Designing a nanobody against an ImmA/IrrE family metallo-endopeptidase

A cysteine lies on a strand at the centre of this site, with threonines and a valine nearby and charged residues around them. The target is an ImmA/IrrE family metallo-endopeptidase, possibly a single domain of it, and the binder is a nanobody. Every structure and every verdict on binding here is computed, not measured.

Target: MPERDLRIDRRMTYGDLRRYADTLDVTVCSDRLPAGVNGVYDEQTKTIVIDRSLRYTQKRCTLVHELVHWSYFDSSCVGLASTKAETRTRRLTARTLVPGKYLDMLGSEYDGEPALIANELNVTVGVLEDYWRLVYSRSD

Starting nanobody: EVQLVESGGGLVQTGDSLRLSCAASGSIYGISAMAWFRQAPGKQRELVARVKSSGRTSYADFAKVRFTISRDTAKQTVYLQMSSLRPEDTAVYYCAVFSEEGRYWGQGTQVTVSS

Predicted structure:
């Protein structure tokens, strides 16, 4: 969709992403969300809500995730279609934030420790794991 | 807790204009957008207009020609100028503020447009 192309540089901070989102037809805010829910996107109101208790690395990853939902016009999800949309979104989030070309170097530098690699990349361990499961394995 | 206070609603005739106002009772940090929503009986709440901290405005299709959102940049106040009102605009109109601290909603102001 022309108006919903995302142009995210993997080095953008949470604040950078918020400023970038200000240029888009979507609103980003923070609020208290139910336990275990980091963020939500509502297509009817074109609003992204990020759980306000998250650390900034978590907020960064979550905001990219919700922006991907916005870019695909994702709505309330029901059944298998919602599972596919979530898998796509996790894959694209990981592809956006994880520099595949440099992972071998980082693996050697940090002795393969996921937490250290994730910290260096300013991503959650979950996003790094999504890269291996959904981006790397798919390209095999 | 910060409260949003709407005013300006009422009963009017088809073709009339109304100006809705909404002010926050205290400081809200990190405002990304201020907006008006409306909800008619038996329908879901819908966006009418939104103004972002960048100044960008957006409108629902039904509002693009007839309604204008604006804000007082020196205050945490948002306005909705409604003109050429129609019976289908009858709804409760809600002010909303979206921020880094949270989402804030007003209690709503009734707009009723008689034929």
């Amino acid at each position: 969709m022309p108006e919903r192309d995302l142009r995210i540089d993997r080095r953008m901070t949470y604040g950078d992403l918020r400023r970038y989102a200000d240029t888009l037809d979507v609103t980003v805010c923070s609020d208290r969300l139910p336990a275990g829910v980091n963020g939500v996107y509502d297509e009817q109101t074109k609003t992204i809500v990020i759980d306000r208790s998250l650390r900034y690395t978590q907020k960064r990853c979550t905001l990219v995730h919700e922006l991907v939902h916005w870019s695909y016009f994702d709505s309330s999800c029901v059944g298998l279609a919602s599972t596919k949309a979530e898998t796509r979104t996790r894959r694209l989030t990981a592809r956006t934030l994880v520099p595949g070309k440099y992972l071998d170097m980082l693996g050697s530098e940090y002795d393969g420790e996921p937490a250290l690699i994730a910290n260096e990349l300013n991503v959650t361990v979950g996003v790094l794991e999504d890269y291996w499961r959904l981006v790397y394995s798919r390209s095999d | 807790e910060v409260q949003l206070v709407e005013s300006g609603g009422g009963l009017v005739q088809t073709g009339d204009s109304l100006r809705l106002s909404c002010a926050a009772s205290g400081s809200i940090y990190g405002i990304s957008a201020m907006a008006w929503f409306r909800q008619a009986p038996g329908k879901q709440r819908e966006l009418v207009a939104r103004v972002k901290s960048s100044g960008r405005t957006s409108y629902a299709d039904f509002a693009k020609v007839r309604f204008t959102i604006s804000r007082d940049t020196a205050k945490q106040t948002v306005y909705l100028q409604m003109s050429s009102l129609r019976p289908e605009d009858t709804a409760v109109y809600y002010c909303a503020v979206f921020s880094e601290e949270g989402r804030y909603w007003g209690q709503g102001t009734q707009v009723t447009v008689s034929s």

Residues are numbered sequentially along each chain, without an antibody scheme. Replacements are always in the binder, and each variant is built on and compared with the template, the best design so far.

1. Ser32Tyr and Arg50Ile alter CDR1 and CDR2. Ser32 hydrogen-bonds to the backbone of target Val28, while Arg50 forms a salt bridge with target Asp25 and hydrogen-bonds to Thr27 and the Thr45 and Lys46 backbone. Per the model, the pair probably impairs recognition severely. No reliable pose emerges. Isoleucine cannot supply arginine's polar bonds, though tyrosine's bulk may also contribute.

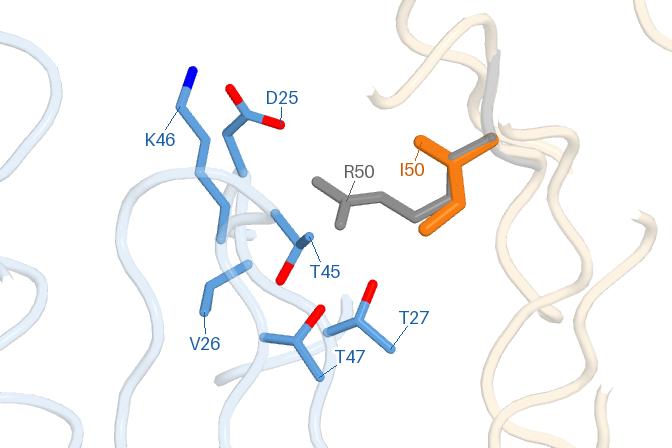
Arg50Ile, overlaid on the earlier pose near target Asp25, Thr27 and Lys46, with the old side chain gray, the new one orange and target residues blue. In every panel, a dashed line is a polar contact in that particular model; a bond that most other predictions lack is treated as absent in the text.

2. Lys52Thr is paired with Ser99Phe. Lys52 hydrogen-bonds to the backbone of target Ala21, Asp22, Leu24 and Val26, where a helix ends, and Ser99 in CDR3 pairs backbone to backbone with target Ser30. When these are introduced, predicted binding declines sharply. The binder has no dependable placement. Threonine is probably too short to reach those carbonyls, and phenylalanine may disturb CDR3.

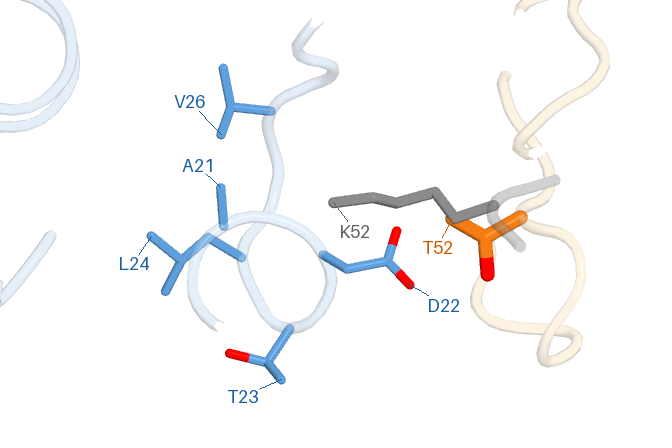
Lys52Thr beside target Ala21, Asp22, Leu24 and Val26.

3. Arg56Ser and Arg103Gln remove two positive charges. Arg56 bonds to the backbone of target Thr23 and rests against Asp25; Arg103 lies on target Cys29 and Val49 and pairs with Asp31. Swapping them in is expected to leave an about equally good binder. Ser56 makes no lasting contact, and Gln103 keeps Cys29. Both arginines seem dispensable here, but the template is unchanged.

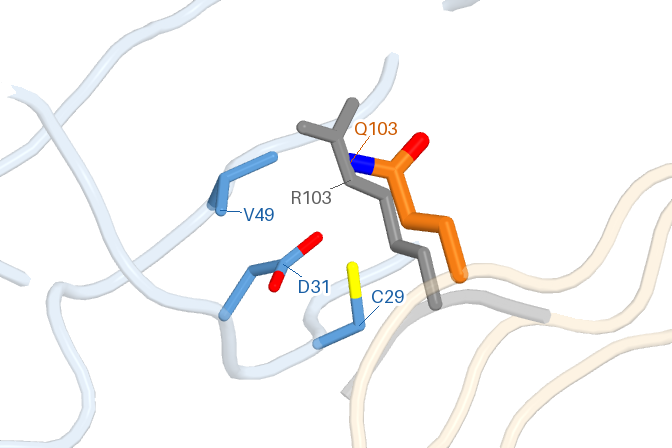
Arg103Gln with target Cys29, Asp31 and Val49.

4. Ser32Arg and Lys52His replace the residues bonded to the target backbone at Val28 and at the helix end. The change is predicted to help binding. Arg32 forms a salt bridge with target Asp22, despite sitting near the like-charged Arg18. His52 only grazes target Val26 and Thr27, but binder Arg56 now bonds to the backbone of Asp22 and Leu24, perhaps covering for the lysine. This variant becomes the template.

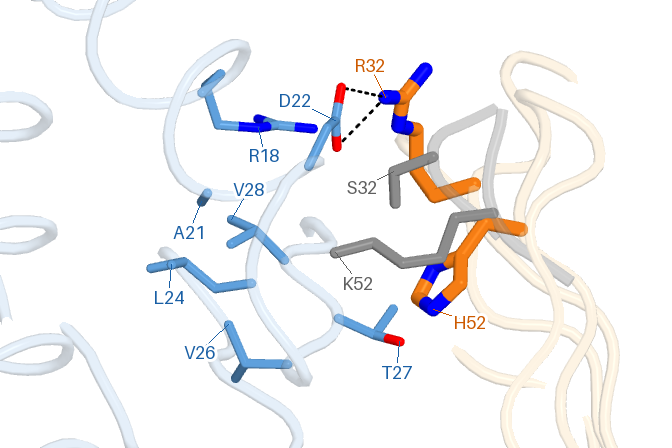
Lys52His and Ser32Arg among target Arg18, Asp22, Val26 and Thr27.

5. Arg56Thr removes those new backbone bonds, and Phe98Leu replaces a CDR3 ring lying across target Thr27, Cys29 and Thr47. Provided both are present, the modelled hold loosens. Thr56 has no stable partner, and Leu98 misses Thr47. Either loss could be responsible, and Arg56 may matter more with Lys52 absent.

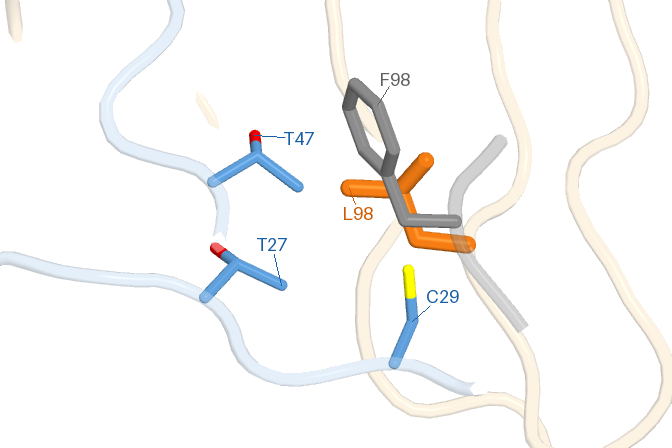
Phe98Leu over target Thr27, Cys29 and Thr47.

6. Arg32Thr, Arg50Leu and Arg103Val take away arginines that engage target Asp22, Thr27 and Asp31, respectively. Versus the template, this variant is predicted to be much the weaker binder. The model cannot place it with confidence. Stripping polar bonds from all three loops is a plausible cause, with no single replacement identifiable as the culprit.

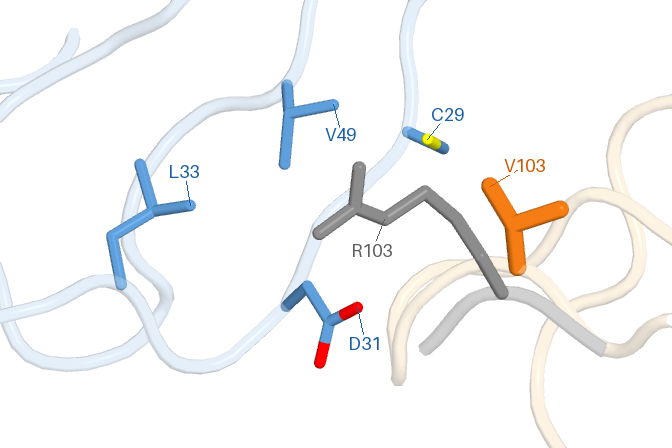
Arg103Val, overlaid on the earlier pose near target Cys29, Asp31 and Val49.

7. Ser58Leu, Phe98Val and Arg103Lys come together. Ser58 brushes target Asp25, Phe98 covers the Cys29 patch, and Arg103 pairs with Asp31. Per the model, the set probably damages recognition badly. No trustworthy pose results. Lysine keeps the charge, so suspicion falls more on the small valine, or on leucine beside an acid.

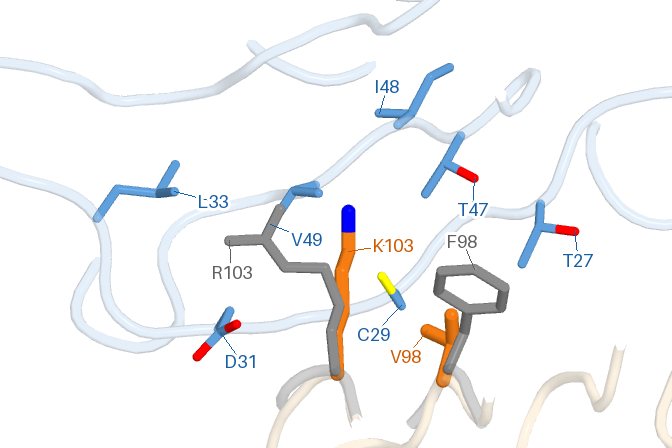
Arg103Lys and Phe98Val, overlaid on the earlier pose near target Thr27, Cys29, Asp31 and Thr47.

8. His52Leu accompanies Glu100Gln and Gly102Gln. His52 makes only light contact, Glu100 pairs with target Arg18 and bonds to Ser30, and Gly102 meets Ser30 backbone to backbone. When these enter the template, computed binding falls steeply. The pose is uncertain. Neutralizing Glu100 forfeits a salt bridge, and replacing glycine may strain the loop.

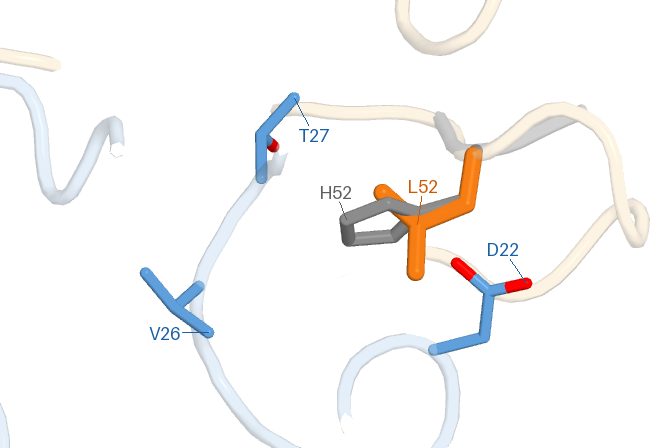
His52Leu, overlaid on the earlier pose near target Asp22, Val26 and Thr27.

9. His52Lys, Ser58Asn and Arg103Gln alter two lightly touching residues and the partner of target Asp31. Swapping them in should give a stronger binder, by prediction. Lys52 regains its backbone bonds at the helix end, Asn58 rests against target Asp25, and Gln103 merely skims the surface. Binder Ser54 now bonds to target Asp22, while Arg32 leaves that acid for Cys29. The lysine's amine among the carbonyls is a likely contributor, though it is not isolated. All three replacements carry forward.

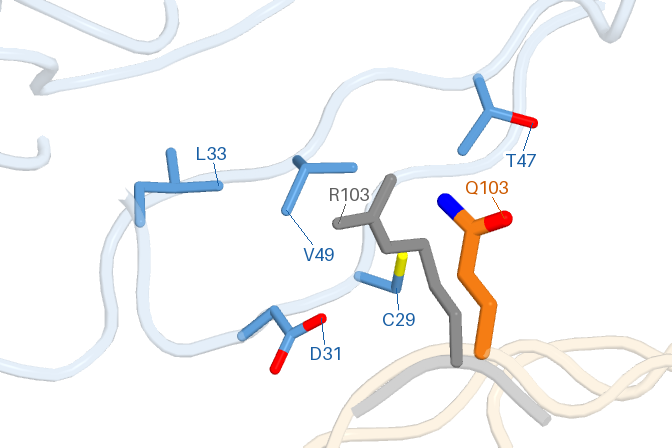
Arg103Gln near target Cys29, Asp31, Thr47 and Val49.

10. Phe98Ser and Gly102Ala change the ring over target Cys29 and the glycine bonded to Ser30. The change is predicted to hurt binding greatly. No convincing complex appears. Serine would leave the patch uncovered, and even alanine may restrict the backbone at 102.

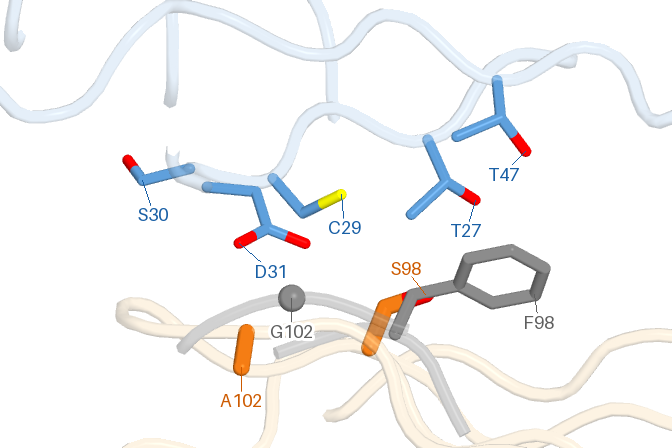
Phe98Ser and Gly102Ala by target Thr27, Cys29, Ser30 and Thr47.

11. Asn58Gln lengthens the residue against target Asp25, and Phe98Leu again replaces the ring on Thr27, Cys29 and Thr47. With both present, the expected hold loosens markedly. Gln58 still touches Asp25, but binder Arg50 loses its salt bridge there, and Leu98 again misses Thr47. The repeat suggests that leucine covers too little surface.

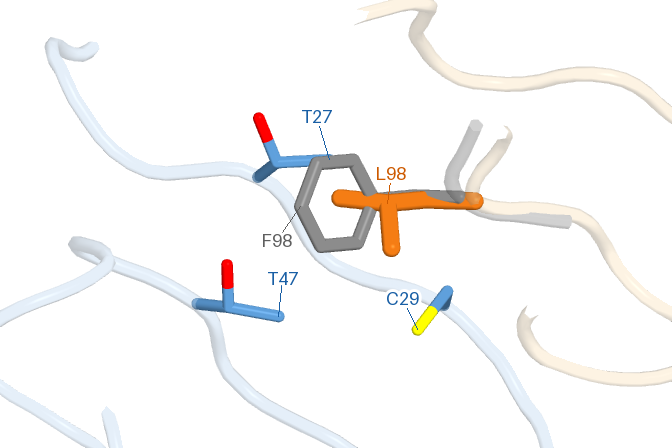
Phe98Leu against target Thr27, Cys29 and Thr47.

12. Arg32Asn and Arg50Val remove one arginine contacting target Val28 and Cys29 and another contacting Asp25, Val26, Thr27 and Lys46. Versus the template, the variant is modelled as a far weaker binder. It docks differently, with Asn32 at target Arg10, Arg11 and Tyr102, and Val50 against target Met105 and Glu109. As in variants 1 and 6, losing Arg50 accompanies loss of the original pose, suggesting an anchoring role.

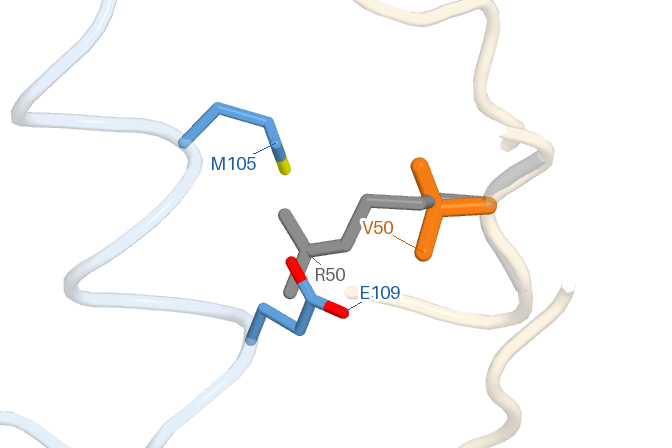
Arg50Val near target Met105 and Glu109, with the old binder overlaid on the new pose.

13. Arg32Ser restores the starting residue beside target Val28 and Cys29, and Gly102Glu adds a side chain next to Ser30. Per the model, this probably weakens recognition a great deal. Ser32 keeps the Val28 bond, and Glu102 keeps the Ser30 bond while gaining a salt bridge with target Arg52. Binder Glu100 loses its bond to Ser30. These contacts hardly explain so large a drop; loop strain is one possibility.

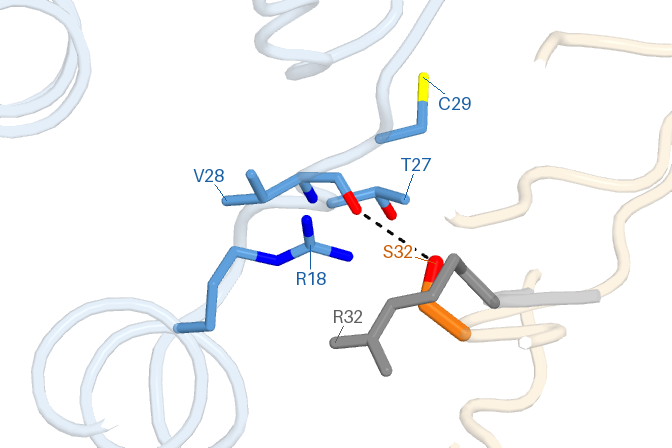
Arg32Ser with target Arg18, Val28 and Cys29.

14. Arg32Met and Lys52Ile put nonpolar side chains in place of those bonded to the target backbone at Val28 and the helix end. When they are introduced, predicted binding drops heavily. Met32 lies against target Arg18, Val28 and Cys29, Ile52 only touches Asp22, and binder Arg50 loses its Asp25 salt bridge. Nonpolar contact apparently cannot make up for the missing polar bonds.

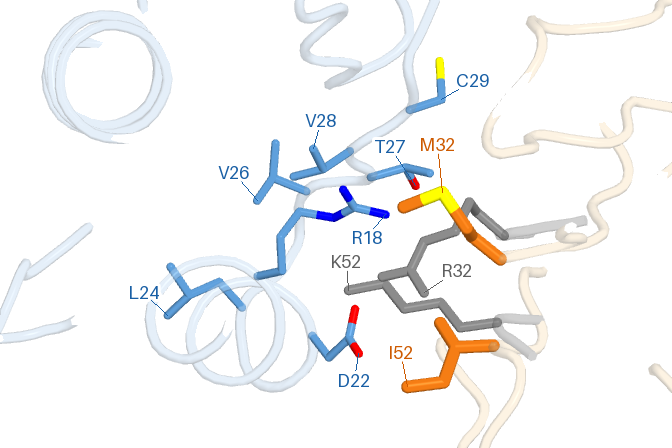
Lys52Ile and Arg32Met among target Arg18, Asp22, Val28 and Cys29.

15. Arg32Asp reverses the charge beside target Arg18, and Arg56Tyr replaces a residue resting on target Asp22 and Thr23. Swapping these in is predicted to yield a stronger binder. Asp32 forms a salt bridge with Arg18 and still touches Cys29, while Tyr56 keeps both helix contacts. Turning repulsion into attraction is the likely reason, though the ring may share the credit. Both replacements are kept.

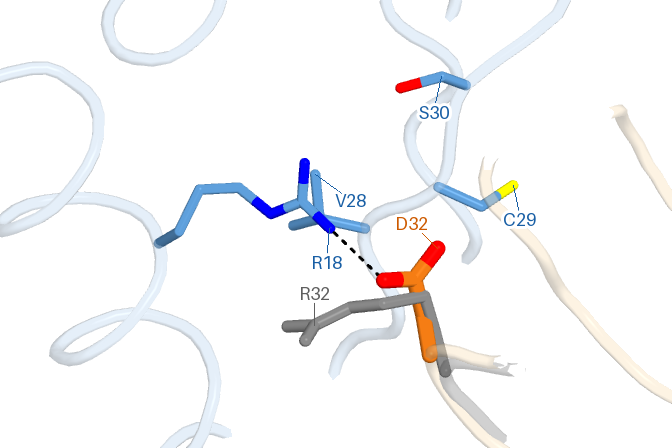
Arg32Asp beside target Arg18, Val28, Cys29 and Ser30.

Variant 15 is the best design overall. It differs from the start by Ser32Asp, Arg56Tyr, Ser58Asn and Arg103Gln, has a confidently modelled interface, and is predicted to bind far better.

Final nanobody: EVQLVESGGGLVQTGDSLRLSCAASGSIYGIDAMAWFRQAPGKQRELVARVKSSGYTNYADFAKVRFTISRDTAKQTVYLQMSSLRPEDTAVYYCAVFSEEGQYWGQGTQVTVSS

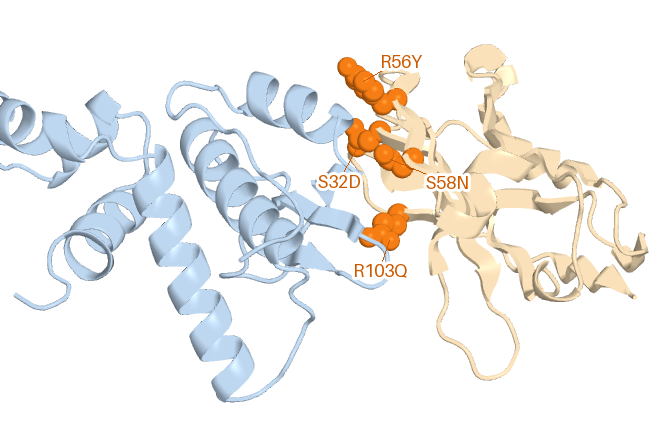
The final complex, with the target pale blue, the binder pale orange and side chains that differ from the start as orange spheres.

The predictions favor a binder that covers target Thr27, Cys29 and Thr47 with an aromatic ring at 98 and meets the surrounding polar groups. They favor arginine at 50 for target Asp25 and Thr27, and lysine at 52 for the helix-end carbonyls, although histidine is accommodated alongside Arg32 and Arg56. Acids at 32 and 100 suit target Arg18, and Ser99 and Gly102 supply backbone bonds to target Ser30. At the rim, Tyr56 and Asn58 fit, and 103 needs no charge.

They disfavor smaller side chains at 98, aliphatic ones at 50 or 52, and replacing Gly102. Because every variant combines replacements, these preferences remain inferences from recurring patterns.